Designing a minibinder against a cyanobacterial DUF1036 protein

The surface this binder covers is built around two strands near the C-terminal end of its target, a DUF1036 domain-containing protein from Cyanobacteriota. It offers exposed backbone, a patch of hydrophobic side chains and neighbouring loops rich in small and polar residues. All the complexes described here are computer models, and every binding outcome is a prediction drawn from them, not a measurement.

The target sequence is: MKKSLLKKSCNNYSFAKLASILTLTSTLQLIGFALPAQLTAYAAERNGPVKLCNGDVREETVTAAIMYYSFEKNGWIAQGWYNIAPGKCAYVLSYRGGMFVYGKTPNTVYSGSGSTGFCGPISAGFYGYQKTTCNSNEKFYRGIEIAVPSNGGGFRFTFGNPSKVRDDF

The starting binder, 87 residues long, is: MSENEKIRIRLSLSKNDDGTYAVEIRLTKRKEVKVNFAPLMPDKSPEGASRLEISMRDLGDYDEIVVDYIFSDEEHAKKFLRELLGV

Computed backbone of the complex, before any changes:
């Protein structure tokens, strides 16, 4: 079906070859390009809406949490839980700059591969400063690091397959 | 993705049914590879971009992260793609 090809790639074959040529050198440049200054520069401009969306392939509810920097609180804030129905999005905040997202379903964990995370309860709602030393009723959740652009435009993060999302906004 | 390939990046440009244009960065990596994918985003949103979409999928031995920059017109999308390619 040609409409699907036009939607995802004008010439996927050509771009695939070009991307393969760039993999050895440009991948390291792209991965290593982001600097802390890049994220801090975004903090000085304009916030935009952030949505978390559920594209889970098993169509299970995604229970999500976020960690972001609050200038009002002068620190990193972790909060949850957002229960996001299959195919739906939840608006979580107006933001720009670096932040972390975490999501879980009964069968899937959407978590970061780095060391950054936050403590929180297993099921109860929470809001507070980031903690990394968890008490006995908390777990440590590793966050997926993302960067929200500072242009004030829309931003969506999708757990799973974005084609399963039916955004009503 | 081969046994020796730890990270792959694919770039594409496509036209959506609603007339907007997507510049897509698709990163596929082995689970054990630690990658901060925030560097796949430029210092600021590119000119003409109306929104940004990111997704993460679990593909078993691999993770897939997709970043889509959505533009209202083709010229801004092409300009951004050229900037990503360094041309």
């Amino acid at each position: 079906m040609k409409k699907s090809l036009l939607k995802k790639s004008c010439n996927n074959y050509s771009f695939a070859k070009l991307a393969s040529i760039l993999t050895l050198t440009s991948t390291l440049q792209l991965i290593g390009f982001a600097l802390p200054a890049q994220l801090t520069a975004y903090a000085a401009e304009r916030n935009g809406p952030v949505k978390l969306c559920n594209g889970d392939v098993r169509e299970e509810t995604v229970t999500a949490a976020i960690m972001y920097y609050s200038f009002e609180k002068n620190g990193w804030i972790a909060q949850g839980w957002y229960n996001i129905a299959p195919g739906k999005c939840a608006y979580v905040l107006s933001y720009r700059g670096g932040m972390f997202v975490y999501g879980k379903t009964p069968n899937t964990v959407y978590s970061g591969s780095g060391s950054t995370g936050f403590c929180g309860p297993i099921s109860a709602g929470f809001y507070g400063y980031q903690k990394t030393t968890c008490n006995s009723n908390e777990k440590f959740y590793r966050g997926i690091e993302i960067a929200v652009p500072s242009n004030g435009g829309g931003f969506r993060f999708t757990f799973g397959n974005p084609s399963k999302v039916r955004d009503d906004f | 993705m081969s046994e020796n390939e730890k990270i792959r990046i694919r770039l594409s440009l496509s036209k959506n049914d609603d007339g907007t244009y997507a510049v897509e960065i698709r990163l596929t990596k082995r689970k054990e590879v630690k990658v901060n994918f925030a560097p796949l985003m430029p210092d600021k949103s590119p000119e003409g971009a109306s929104r940004l979409e990111i997704s993460m999928r679990d593909l078993g031995d691999y993770d897939e992260i997709v970043v889509d920059y959505i533009f209202s017109d083709e010229e801004h999308a092409k300009k951004f793609l050229r900037e990503l390619l360094g041309v």

At the start, the binder's third strand runs alongside the target, with Leu52, Ile54 and Met56 making backbone hydrogen bonds to the target's stretch from Gly154 to Gly160. A binder loop carrying Met41 and Ser45 lies against the adjoining surface. Each variant below makes one mutation in the binder and is compared with the running best, which is initially the starting design.

1. What happens with leucine in place of Met41? The variant ranks lower. The loop methionine rests against the target's Ile146 and Ala147, whereas the leucine variant cannot be placed reliably on the target, so there are no new contacts to compare. Both side chains are hydrophobic, which suggests that methionine's longer, unbranched shape matters here.

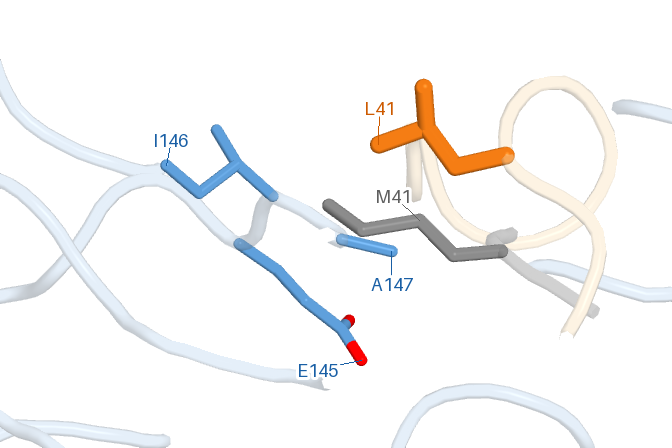
Leucine (orange) in place of the binder's Met41 (gray), with target residues Glu145, Ile146 and Ala147 in blue. Each close-up shows one of several predicted models, with close polar atoms joined by dashes; a bond that most other predictions lack is treated as absent in the text.

2. How does the binder fare with leucine in place of Arg57? It ranks lower than the running best. Arginine sits late in the third strand, touching the target's Gly160 and Asn161, and with leucine the model finds no dependable arrangement of the complex. A long side chain with a polar tip may suit this target loop better than a compact, oily one.

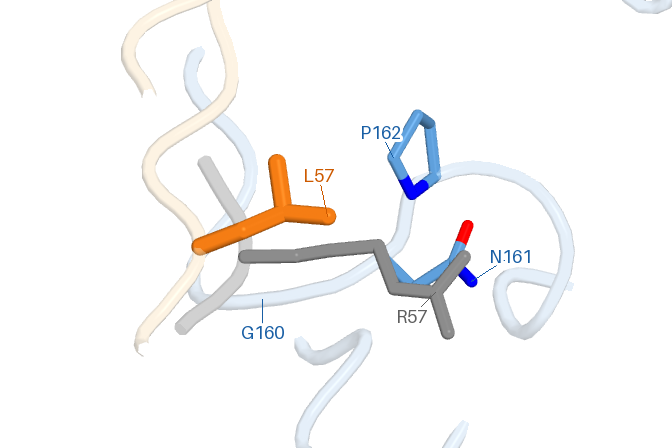
Leucine in place of Arg57, shown with the target's Gly160, Asn161 and Pro162.

3. What does valine in place of Arg8 do? The ranking stays about the same. Neither residue keeps up contact with the target from this spot on the first strand. The binder shifts, bringing its Pro39 against the target's Thr25 and its Asp58 against the target's Thr108, but these additions give no clear advantage and the mutation is not kept.

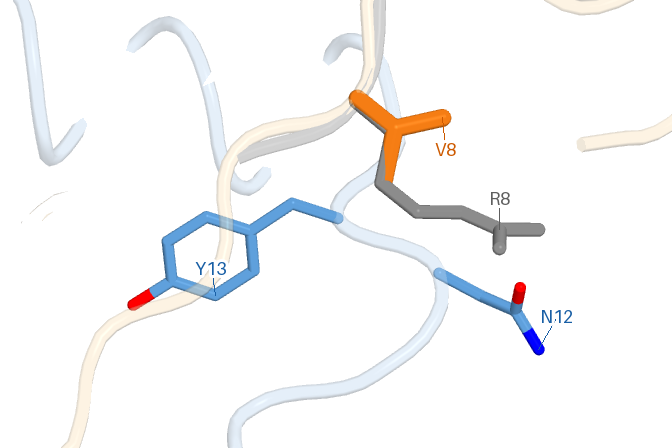
Valine in place of Arg8, with the old binder overlaid on the new pose near the target's Asn12 and Tyr13.

4. And isoleucine in place of Leu13? This variant ranks roughly level with the running best. The mutation moves the branch point of a first-strand side chain while preserving its size and hydrophobicity. Although the binder's position changes, neither residue has a lasting target contact in these models, and the starting design stays.

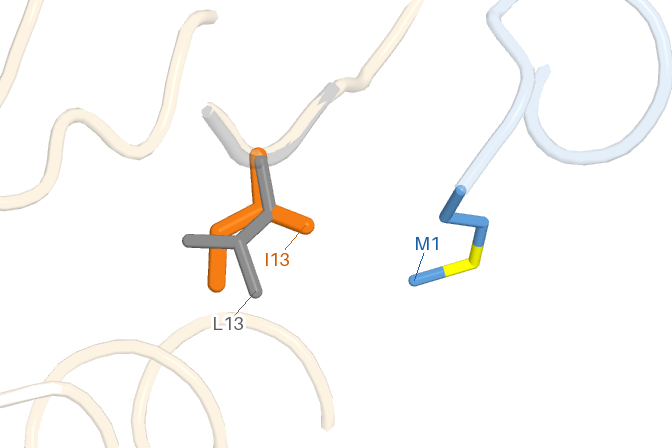
Isoleucine in place of Leu13, with the old binder overlaid on the new pose and the target's Met1 drawn.

5. What comes of phenylalanine in place of Met56? The variant ranks higher and becomes the running best. Methionine on the third strand leans only on the target's Ile144, while phenylalanine also reaches Tyr110 and Phe157 and keeps the backbone hydrogen bonds to Thr158 and Gly160. The ring probably fills this hydrophobic, partly aromatic patch more completely. The gain comes despite a shift that costs the binder's Ser45 its hydrogen bond to the target's Asn151.

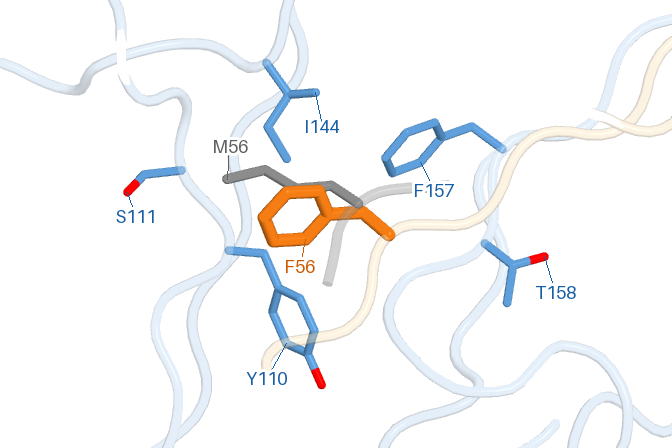
Phenylalanine in place of Met56, among the target's Tyr110, Ile144, Phe157 and Thr158.

6. How does valine in place of Ile54 compare? It ranks higher, and valine is carried forward with Phe56. One carbon smaller, it gives up contact with the target's Ile146 but still meets Phe155 and Phe157, and its backbone stays paired with Arg156 and Thr158. As the binder resettles, its Met41 gains contact with the target's Phe155. A smaller residue in the middle of the third strand may let strand and loop fit together more closely around that ring.

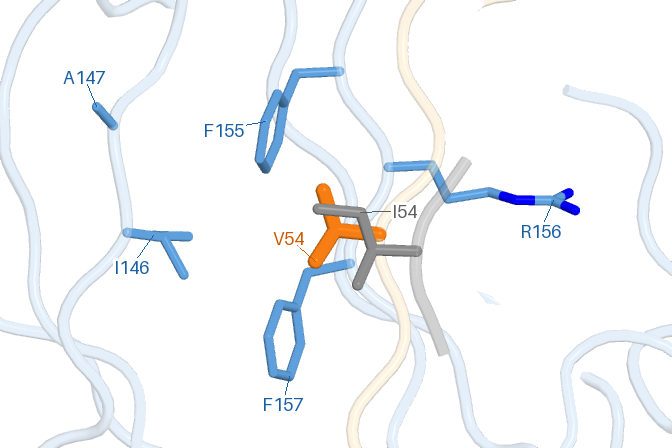
Valine in place of Ile54, beside the target's Ile146, Phe155, Arg156 and Phe157.

7. What about tryptophan in place of Leu52? This variant ranks far lower. Tryptophan has the same target partners as leucine, lying against Pro149 and Phe155 with backbone bonds to Gly154 and Arg156. The binder moves, however: its Met41 loses the target's Phe155, while its Ala49 gains a backbone hydrogen bond to the target's Asn151. The contacts alone do not explain so large a drop, but the double ring may crowd this part of the third strand.

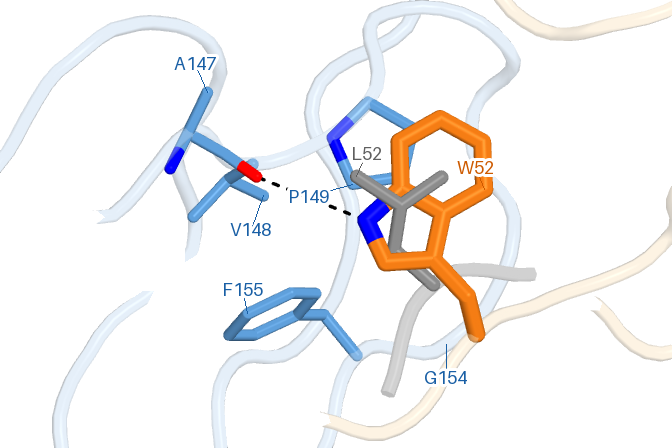
Tryptophan in place of Leu52, with the target's Pro149, Gly154 and Phe155.

8. Where does tryptophan in place of Arg51 leave the design? It ranks lower. Arginine, early in the third strand, touches the target's Phe169, whereas tryptophan lies against Gly154. In the shifted complex, the binder's Val35 and Ala49 gain backbone hydrogen bonds to the target's Ser113 and Asn151, and its Asp58 meets the target's Thr108. Yet the binder's Met41 again parts from the target's Phe155, so the bulky ring may disturb packing that matters more than the added contacts.

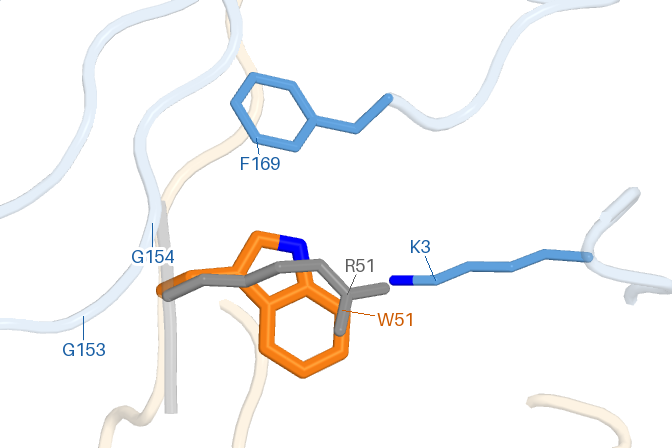
Tryptophan in place of Arg51, near the target's Lys3, Gly153, Gly154 and Phe169.

9. What is the effect of glutamine in place of Met41? The variant ranks lower, so methionine stays. Glutamine still touches the target's Ile146 and Ala147 and adds a hydrogen bond to the backbone of Glu145, but the binder shifts and the contact with Phe155 disappears. A polar amide is probably a poor match for this oily surface. Taken with the leucine result, this suggests that the position needs both flexible reach and hydrophobicity.

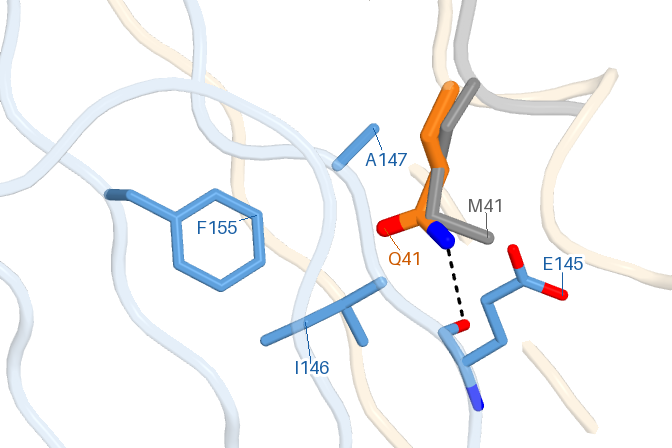
Glutamine in place of Met41, with the old binder overlaid on the new pose beside the target's Glu145, Ile146, Ala147 and Phe155.

10. How does valine in place of Leu52 turn out? It ranks about the same and is not adopted. Valine preserves the packing against the target's Pro149 and Phe155 and the backbone pairing, while the binder's Asp58 picks up the target's Thr108. This position appears to tolerate a smaller hydrophobic side chain far more readily than a much larger one.

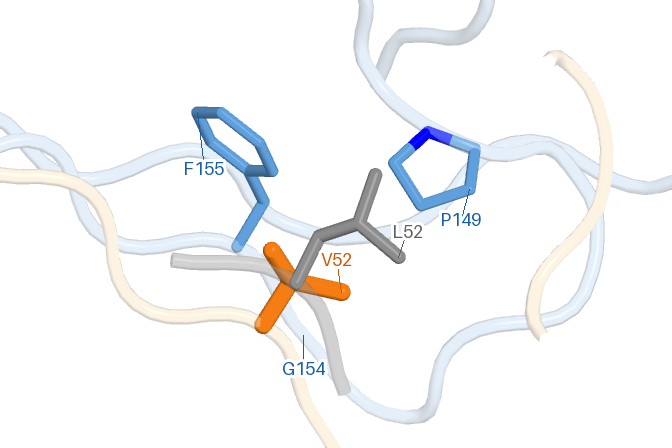
Valine in place of Leu52, next to the target's Pro149, Gly154 and Phe155.

11. What follows from alanine in place of Glu5? The ranking is essentially unchanged, and the running best stands. This loop position near the binder's N-terminus has no consistent target contact with or without its negative charge. The binder shifts and its Asp58 meets the target's Thr108, once more without evident benefit.

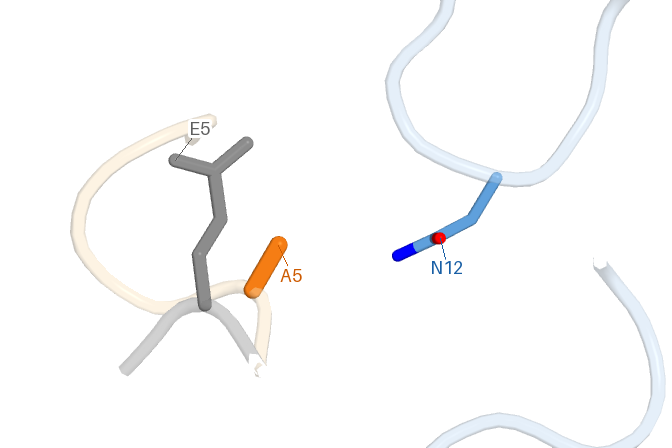
Alanine in place of Glu5, with the old binder overlaid on the new pose and the target's Asn12 drawn.

12. How does the design respond to tryptophan in place of Phe56? It ranks lower. In the running best, phenylalanine touches the target's Ile144 and Phe157; tryptophan keeps Ile144 and the backbone bonds but loses Phe157. The binder also moves, gaining contacts with the target's Ser113 and Asn151, while its Asp43 loses a backbone bond to the target's Ser150 and its Leu85 leaves the target's Tyr13. Since phenylalanine outranks both methionine and tryptophan, the site seems best sized for a single ring.

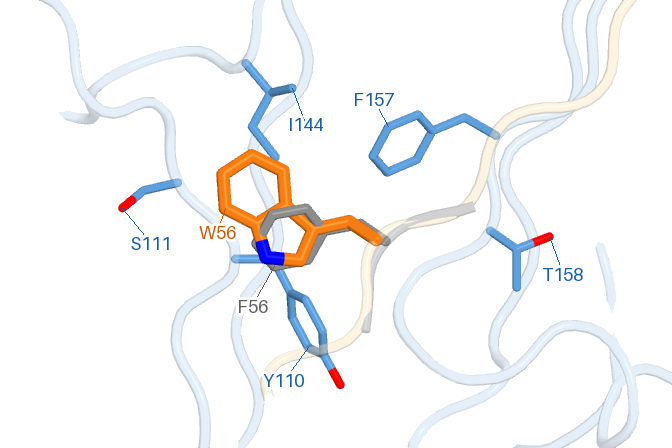
Tryptophan in place of Phe56, with the old binder overlaid on the new pose among the target's Tyr110, Ile144 and Phe157.

13. What happens with tyrosine in place of Phe37? The variant ranks higher and takes over as the running best. Either ring rests on the target's Ile144, but with tyrosine this loop position also pairs its backbone with that of Glu145. Nearby, the binder's Val33 and Val35 gain backbone hydrogen bonds to the target's Ser113 and its Asn36 meets the target's Glu145, although its Leu85 loses the target's Tyr13. The added hydroxyl shows no hydrogen bond to the target, so the benefit may come from how the loop settles.

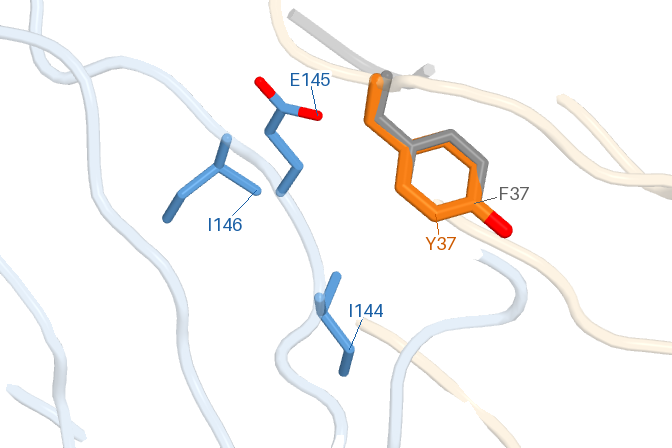
Tyrosine in place of Phe37, with the old binder overlaid on the new pose along the target's Ile144, Glu145 and Ile146.

14. What about tryptophan in place of Glu83? The two designs rank about equally, and glutamate is retained. Exchanging a charge for a large aromatic ring is a big chemical change, but neither side chain engages the target steadily from this position on the binder's helix, which probably explains the indifference.

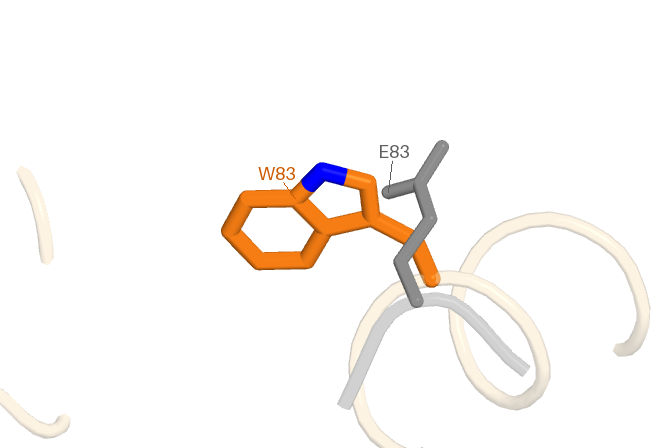
Tryptophan in place of Glu83, with no target residue close enough to be drawn.

15. How does methionine in place of Ser45 fare? It ranks higher, and the mutation joins the running best. Serine only touches the target's Asn151, whereas methionine spans Pro149 and Asn151 and makes a backbone hydrogen bond to the latter. The binder's Pro42 also comes against the target's Pro149. Earlier in the loop, the binder's Asn36 and Tyr37 lose their hydrogen bonds to the target's Glu145, and its Ala38 leaves the target's Ile146. Better nonpolar coverage of the target's proline plausibly outweighs those losses.

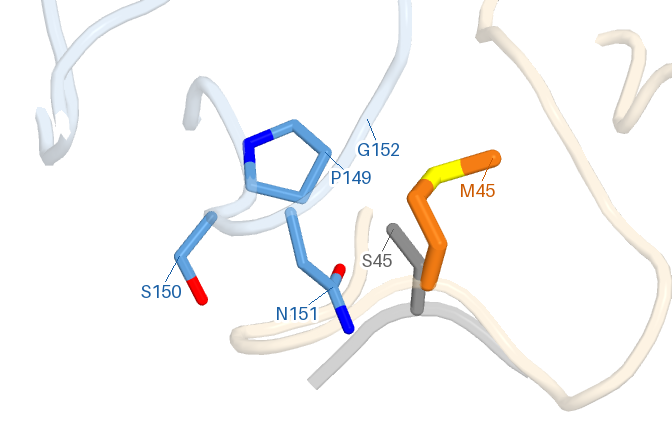
Methionine in place of Ser45, beside the target's Pro149, Ser150, Asn151 and Gly152.

16. What does tyrosine in place of Ser14 do? The variant ranks about the same and is not carried forward. Serine on the first strand only grazes the target's Lys2 through Leu5, and tyrosine forms no persistent contact at all. The larger side chain apparently finds nothing to settle against.

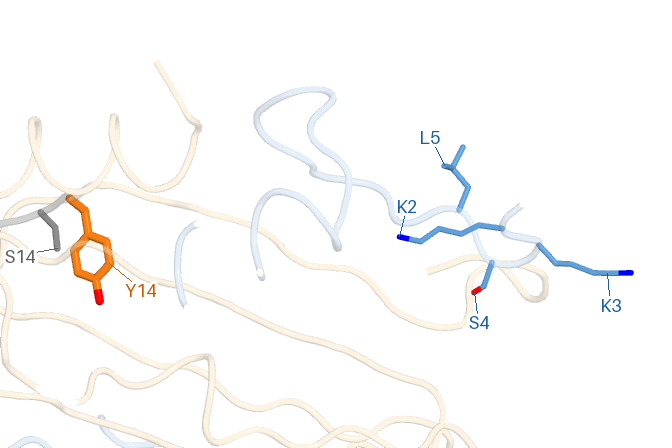
Tyrosine in place of Ser14, near the target's Lys2, Lys3, Ser4 and Leu5.

17. How does glutamate in place of Arg51 compare? It ranks roughly level, leaving the running best as it is. Arginine's contact with the target's Phe169 gives way to a faint brush with Gly154, and the binder's Glu53 loses Phe169 too. Neither the positive charge nor that contact seems essential, which points to bulk or shape as the likelier trouble with tryptophan here.

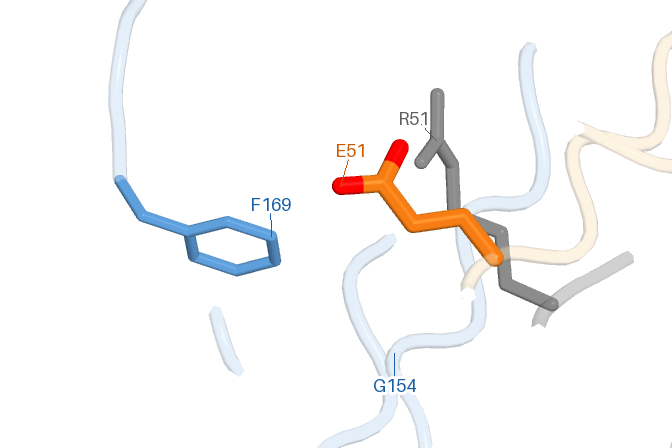
Glutamate in place of Arg51, with the target's Gly154 and Phe169.

The best design overall is variant 15, which combines tyrosine in place of Phe37, methionine in place of Ser45, valine in place of Ile54 and phenylalanine in place of Met56. It ranks far higher than the start, and its interface is predicted with confidence.

Its sequence is: MSENEKIRIRLSLSKNDDGTYAVEIRLTKRKEVKVNYAPLMPDKMPEGASRLEVSFRDLGDYDEIVVDYIFSDEEHAKKFLRELLGV

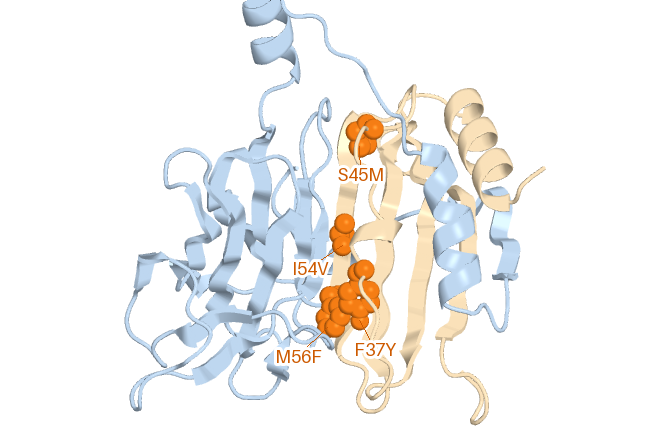
The whole final complex, with the target in pale blue, the binder in pale orange and the side chains that differ from the start as orange spheres.

The predictions favor a binder whose third strand pairs with the target's backbone from Gly154 to Gly160 and presents hydrophobic side chains of closely matched size. That means leucine or valine at binder position 52 against the target's Pro149 and Phe155, valine at 54 against Phe155 and Phe157, and phenylalanine at 56 among Tyr110, Ile144 and Phe157. In the binder's loop, they favor tyrosine at 37 on the target's Ile144, methionine at 41 across Ile146, Ala147 and Phe155, and methionine at 45 over Pro149 and Asn151.

The mutations tried at binder positions 5, 8, 13, 14 and 83 make little predicted difference, and position 51 accepts either charge. The models count against tryptophan at 51, at 56 and above all at 52, against leucine or glutamine at 41, and against leucine in place of Arg57. Extra hydrogen bonds around the edges do not appear to make up for lost packing on the target's Phe155 and Phe157.